The target was a bacterial NTP pyrophosphohydrolase, from a family that includes enzymes of oxidative damage repair. Its binding site spanned several strands and their adjoining loops, mixing aromatic side chains with charged ones.

Target sequence: MSRREQVVLTNMCMITDGQQVLIQDRKSEKWPGVTFPGGHVEHGESIVSSVVREVKEETGLTVSNLELCGIQNWTDPIDHYRYLVFCYKTSHFSGSIQSSDEGEVFWIEREDLKNVQLADGFETMLEIFEQPQLTENFYWFEDGEWKVENK

Starting binder, a nanobody: AVQLQASGGGFVQPGGSLRLSCAASGFTVSLASMNWFRQAPGKEREFVSEIKSGDGRTYYADSVKGRFTISRDNSKNTVYLQMNSLRAEDTATYYCAKTTSPVSYDDDYLYWGQGTQVTVSS

In silico complex, binder last:
Amino acid sequence: MSRREQVVLTNMCMITDGQQVLIQDRKSEKWPGVTFPGGHVEHGESIVSSVVREVKEETGLTVSNLELCGIQNWTDPIDHYRYLVFCYKTSHFSGSIQSSDEGEVFWIEREDLKNVQLADGFETMLEIFEQPQLTENFYWFEDGEWKVENK
Amino acid sequence: AVQLQASGGGFVQPGGSLRLSCAASGFTVSLASMNWFRQAPGKEREFVSEIKSGDGRTYYADSVKGRFTISRDNSKNTVYLQMNSLRAEDTATYYCAKTTSPVSYDDDYLYWGQGTQVTVSS
Repeated sequence: MSRREQVVLTNMCMITDGQQVLIQDRKSEKWPGVTFPGGHVEHGESIVSSVVREVKEETGLTVSNLELCGIQNWTDPIDHYRYLVFCYKTSHFSGSIQSSDEGEVFWIEREDLKNVQLADGFETMLEIFEQPQLTENFYWFEDGEWKVENK
Repeated sequence: AVQLQASGGGFVQPGGSLRLSCAASGFTVSLASMNWFRQAPGKEREFVSEIKSGDGRTYYADSVKGRFTISRDNSKNTVYLQMNSLRAEDTATYYCAKTTSPVSYDDDYLYWGQGTQVTVSS
């Protein structure tokens, strides 16, 4: 059996300024709710570089001193690709916020995250950013249903 | 190979009804989240409705709530969109799509079928 598999590599970045966090409100009726900025790791691209590039494209900010919080991991049970989200955080940024066509970006108080509509699945992923001992948000498909666990 | 075949489009008067069908092959529809999207000329493709894998919870765009109903027939491996009280603004090409993602962050992994045209004459 080959150890090679098809993969989709993506990233997400929690950017903080004191007690505030930068969120993105996507302009999609199918995917209502907020997330952190992020996107795809391009073919042959450094994962860290992809975070800096995606944050700049989506928010106008240039980030540095990225800290890896953990990874979201699941495998499509039909098409058999592995999907990975590399979850980073930083409080080091420069520049001025510029929203993109992907949606508006803005600062909110970190404690207000419980008061906004989060994108489906983001609530458990958020724990990876906030709890240092949790480093994997893992989904598995069992008996026709997705299960999730933070490890 | 995964295939999605949408059908059932046509011409209808305002206030009328149509039922769209999406026949799937290459996978079991109850294992995927099945979606309807639509695209009017000159506009971006927009979400219409979703039926989730497993428990079959349903979701609707605000513009169609109360008028459209998504459903699934596992014995025929087919998803339906019952469209009632149709309006001129419902005129579009309707697309069936699937995903097996447990989250909704990235619609790049929607698999799209061919569209079927719905025209509501004014």

All complexes were computer models, so both structures and binding outcomes were predicted rather than measured. Residues are numbered sequentially along each chain, not by an antibody scheme.

The starting binder met the target mainly through its CDR3 loop, which lay against target W31, H40, W74, Y139 and W146, among others. CDR1 reached target I78, while CDR2 and the framework met target K30. Each mutant carried one edit to the parent sequence, meaning the best design up to that point.

## Mutant 1: G54Q

The G54Q variant showed poorer predicted binding and was set aside. In CDR2, glycine had only grazed target G144, and the glutamine could not be placed reliably. The loop may have needed glycine's small size or backbone freedom, but the contacts did not settle this.

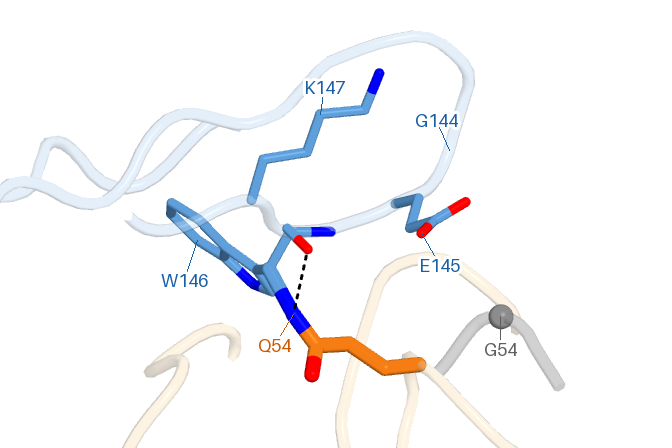
G54Q, with the old residue in gray, the new one in orange, and target G144, E145, W146 and K147 in blue. Here and below, any dashes link polar atoms that lie close in one sampled model; the text counts only contacts that most of the models share.

## Mutant 2: P102W

The P102W variant lost a great deal of predicted affinity and was discarded. This CDR3 proline had nestled among target W74, Y139 and W146, whereas tryptophan gave no trustworthy model. A compact, rigid proline stacks well against aromatic rings, and the much larger indole probably did not fit.

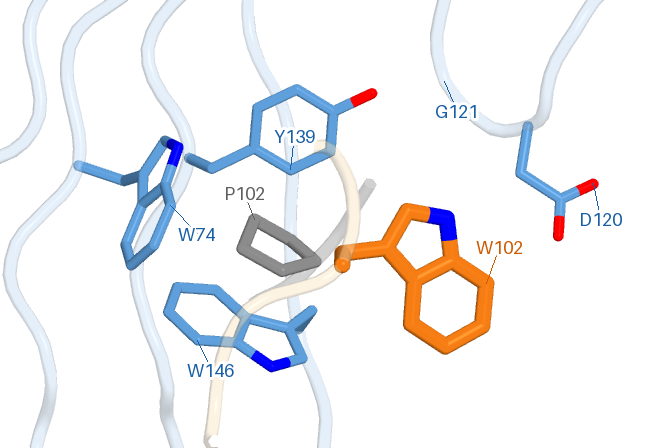
P102W among target W74, Y139 and W146.

## Mutant 3: F27L

The computed affinity conferred by F27L trailed that of the parent sequence, so phenylalanine stayed. Its ring, in CDR1, had rested on target I78, while the leucine's position was uncertain. Leucine is also hydrophobic, so the ring's reach or shape may have mattered.

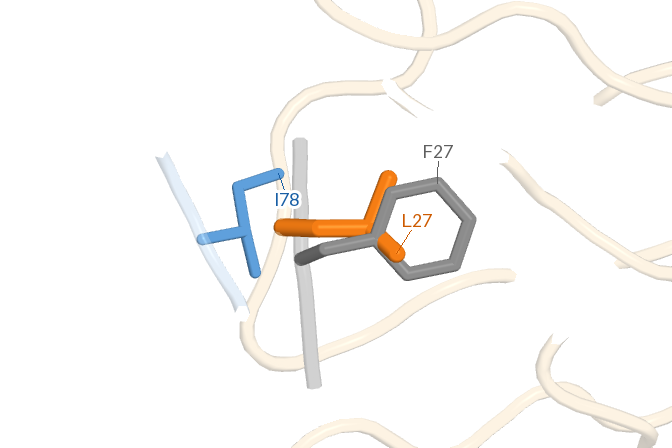
F27L beside target I78.

## Mutant 4: A32F

Introducing A32F decreased the binder's predicted affinity, and the edit was dropped. The CDR1 alanine had lain just within reach of target I78. No dependable arrangement emerged for phenylalanine, perhaps because there was too little room for a ring.

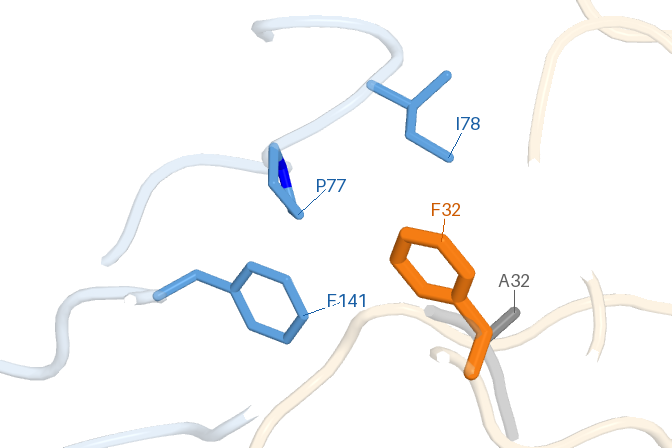
A32F with target P77, I78 and F141.

## Mutant 5: Y105G

In mutant Y105G, predicted binding was enhanced, and it became the parent sequence. The CDR3 tyrosine had contacted target T35, A119, G121, F122 and M125. Glycine gave these up and made a backbone hydrogen bond to target R26. Binder V103 now reached target Q72 and G121, and binder S104 reached target A119, although binder D106 lost its hydrogen bond to target Y83. Removing a well-packed side chain apparently let its neighbours settle closer.

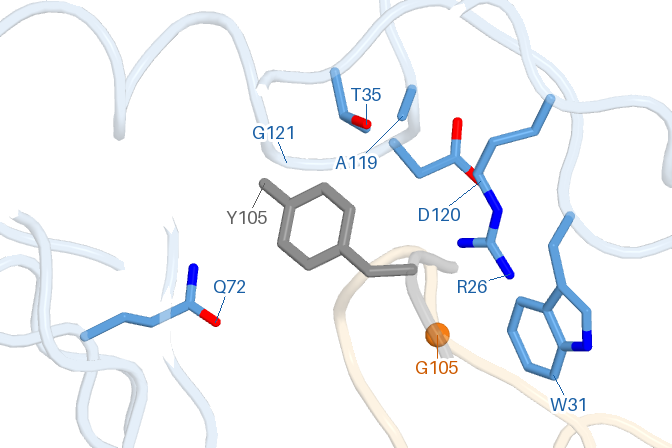
Y105G with target R26, T35, Q72, A119 and G121.

## Mutant 6: T100M

Relative to the parent sequence, T100M made the modelled interaction weaker and was not kept. Threonine, in CDR3, had hydrogen-bonded to target D76. Methionine preserved the packing against target P77 and I78 and the backbone bond to W146, and even reached F141, but had no hydroxyl for D76. That loss, along with packing lost by binder F37, V103 and S104, probably outweighed the added hydrophobic contact.

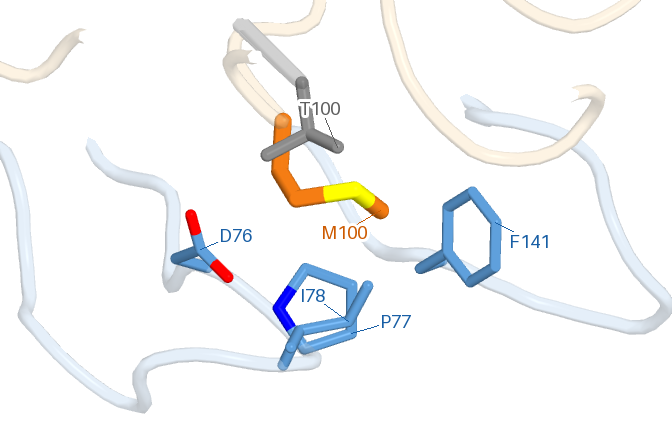
T100M with target D76, P77, I78 and F141.

## Mutant 7: T99D

The T99D variant showed better predicted binding, and the edit joined Y105G in the parent sequence. The CDR3 threonine had merely brushed target W31, whereas aspartate formed a salt bridge with target K30, already paired with binder E50. This second acid plausibly drove the gain, though binder K98 also picked up a salt bridge to target D76 and packing against I78.

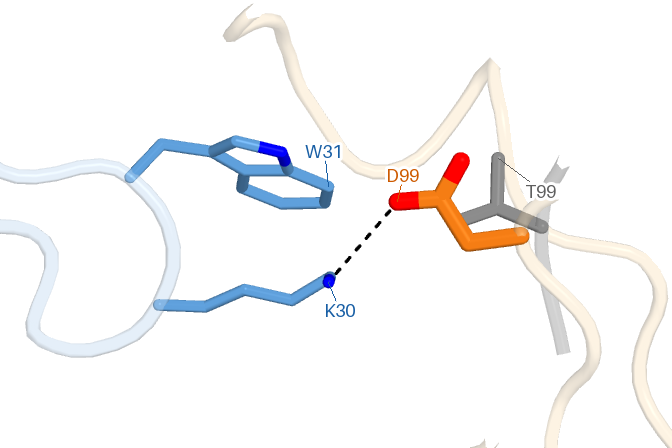
T99D beside target K30 and W31.

## Mutant 8: G105Y

The G105Y variant, which restored the starting tyrosine, lost predicted affinity, so glycine remained. Tyrosine touched target M12 and retained the backbone bond to target R26, so that bond alone could not explain glycine's advantage. More likely, the ring displaced binder V103 and S104, which lost contact with target G121 and A119, respectively.

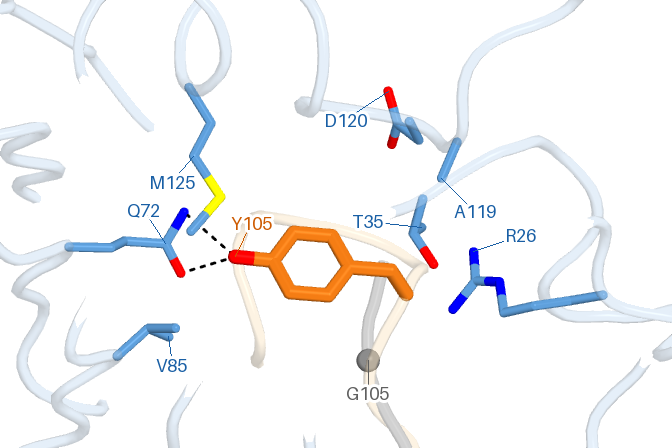
G105Y with target R26, T35, A119 and M125.

## Mutant 9: K98F

The predicted affinity conferred by K98F roughly equalled that of the parent sequence, which was retained. Phenylalanine kept the CDR3 lysine's packing against target I78 but gave up its salt bridges to target D76 and D79. New contacts elsewhere, including those of binder D99 and D107 with target W31, may have compensated, or the bridges may have contributed little.

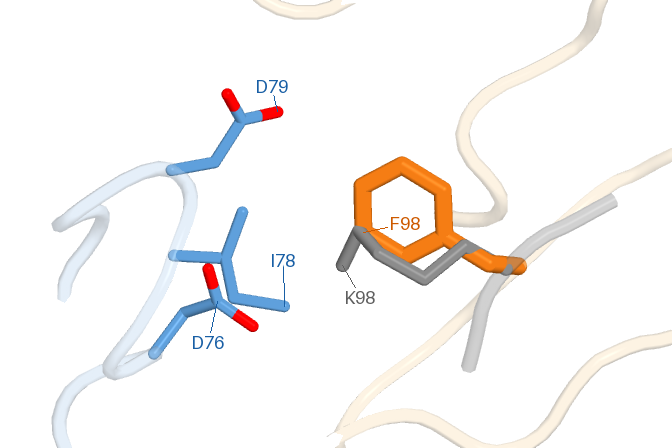
K98F with target D76, I78 and D79.

## Mutant 10: G105D

Introducing G105D sharply decreased the expected affinity, and the edit was rejected. Aspartate lost the backbone bond to target R26 and only skimmed R26, W31 and Y83. As with tyrosine, the neighbouring contacts with target G121 and A119 disappeared. Crowding a poorly paired charge into the interface may explain the larger penalty.

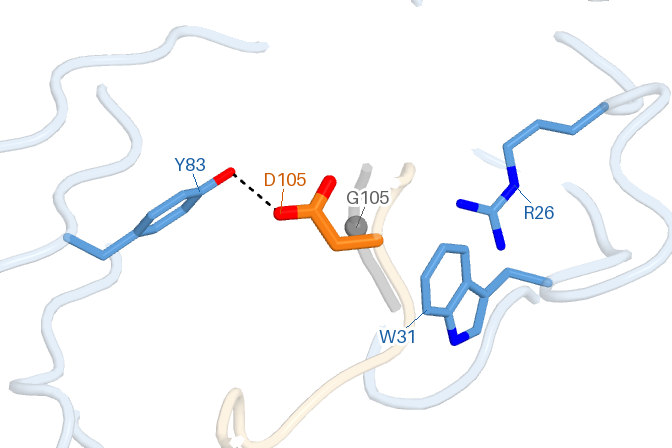
G105D near target R26, W31 and Y83.

## Mutant 11: D108R

In mutant D108R, predicted binding was greatly diminished, so aspartate stayed. This CDR3 residue had both leaned on target H40 and hydrogen-bonded to it, and arginine kept only the packing. A short hydrogen-bond acceptor seemed to suit the histidine much better than a long, positive donor.

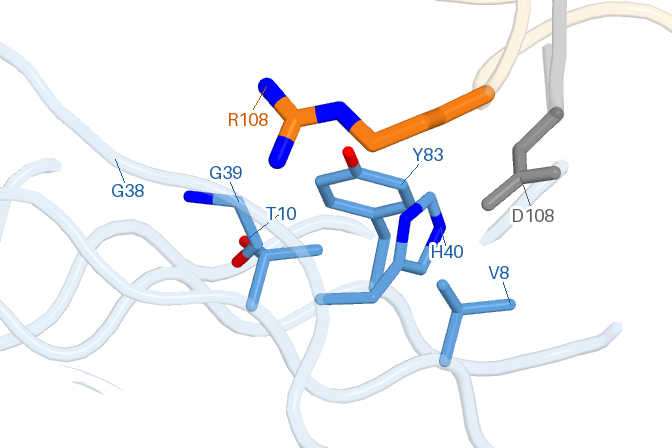
D108R with target V8, T10, H40 and Y83.

## Mutant 12: D106K

Relative to the parent sequence, D106K weakened the computed interaction and was not carried forward. The CDR3 aspartate had made only glancing contacts, while lysine formed salt bridges with target E58 and E102 and a hydrogen bond to the backbone of target G38. These gains did not explain the outcome. Stripping water from the charges may have cost more than pairing returned, and binder Y111 also lost contact with target D79.

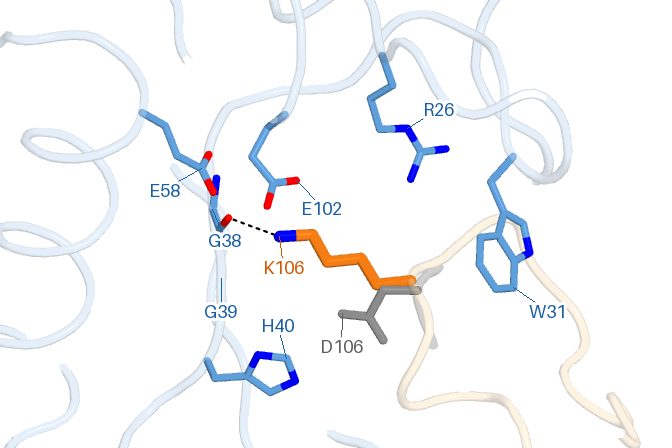
D106K with target G38, H40, E58 and E102.

## Mutant 13: D107L

The D107L variant showed better predicted binding and became the parent sequence. Aspartate, in CDR3, had scarcely reached target W31, whereas leucine packed against it. Binder F37 also gained contact with W31, and binder V103 with target Q72. The broad tryptophan ring presumably preferred a hydrophobic neighbour to a carboxylate.

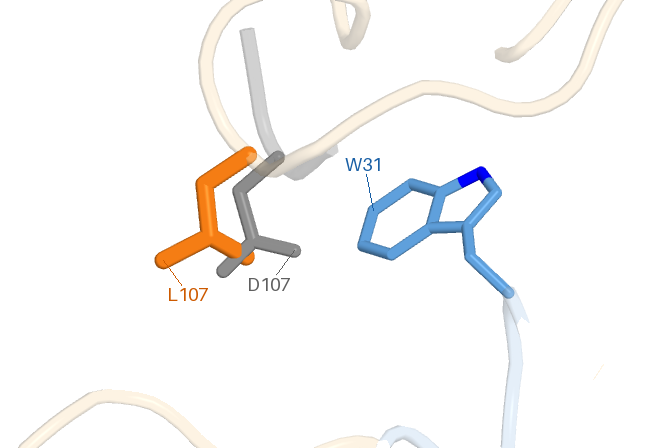
D107L beside target W31.

## Mutant 14: S104G

The S104G variant suffered a large loss of predicted affinity and was set aside. The CDR3 serine had lain against target A119 and D120, with a backbone-to-backbone hydrogen bond to D120. Glycine made only faint contact with target W31 and D120. Although it has the same backbone groups, its flexibility probably left them less firmly positioned.

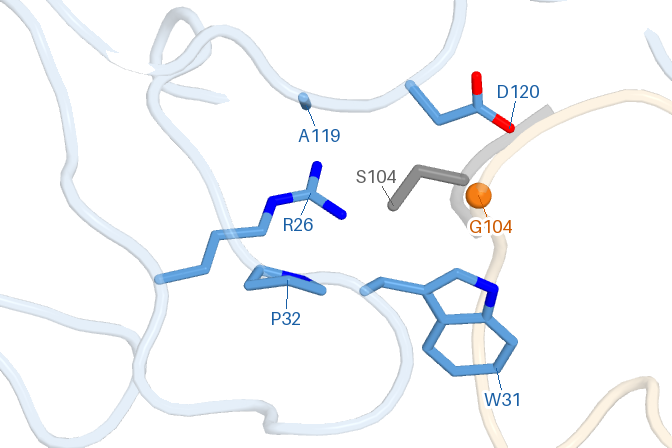
S104G with target W31, A119 and D120.

## Mutant 15: D106G

The modelled affinity conferred by D106G about matched that of the parent sequence, which stayed unchanged. In this parent, the aspartate hydrogen-bonded to target H40, while glycine merely grazed target W31. The bond therefore appeared to add little overall.

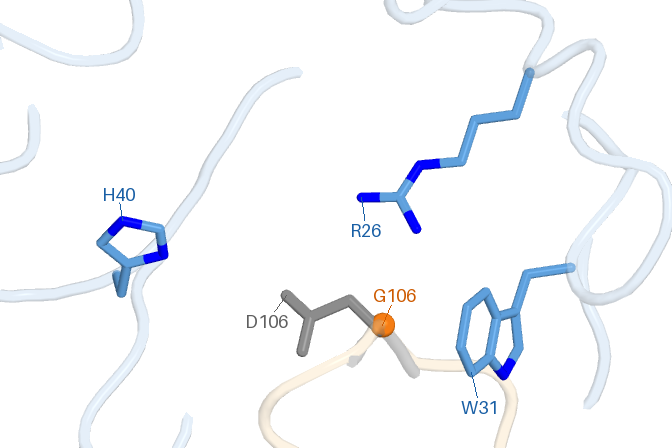
D106G near target R26, W31 and H40.

## The resulting design

The best design combined T99D, Y105G and D107L. It had a confidently modelled interface and was predicted to bind far better than the starting binder.

Final sequence: AVQLQASGGGFVQPGGSLRLSCAASGFTVSLASMNWFRQAPGKEREFVSEIKSGDGRTYYADSVKGRFTISRDNSKNTVYLQMNSLRAEDTATYYCAKDTSPVSGDLDYLYWGQGTQVTVSS

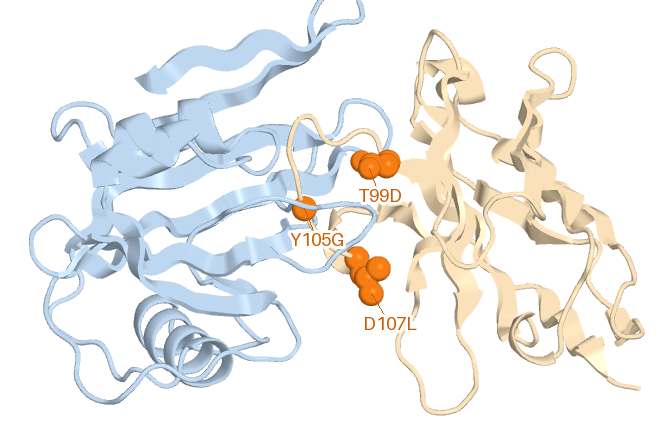
The final complex, with the target in pale blue, the binder in pale orange, and side chains that differ from the start as orange spheres.

## What the target wanted

The predictions favored an interface carried by CDR3. Its polar positions called for threonine at 100 to bond with target D76, aspartate at 108 for target H40, and an acid at 99 for target K30. Its nonpolar positions called for a compact proline at 102 among target W74, Y139 and W146, and leucine at 107 against target W31. Serine at 104 followed by glycine at 105 best fitted the target loop from A119 to G121. In CDR1, the models preferred an aromatic ring at 27 and a small residue at 32.

Binder positions 98 and 106 were more forgiving, accepting phenylalanine and glycine, respectively. The predictions argued against added bulk at 32, 54, 100, 102 or 105, an acid at 105, positive charge at 106 or 108, and glycine at 104.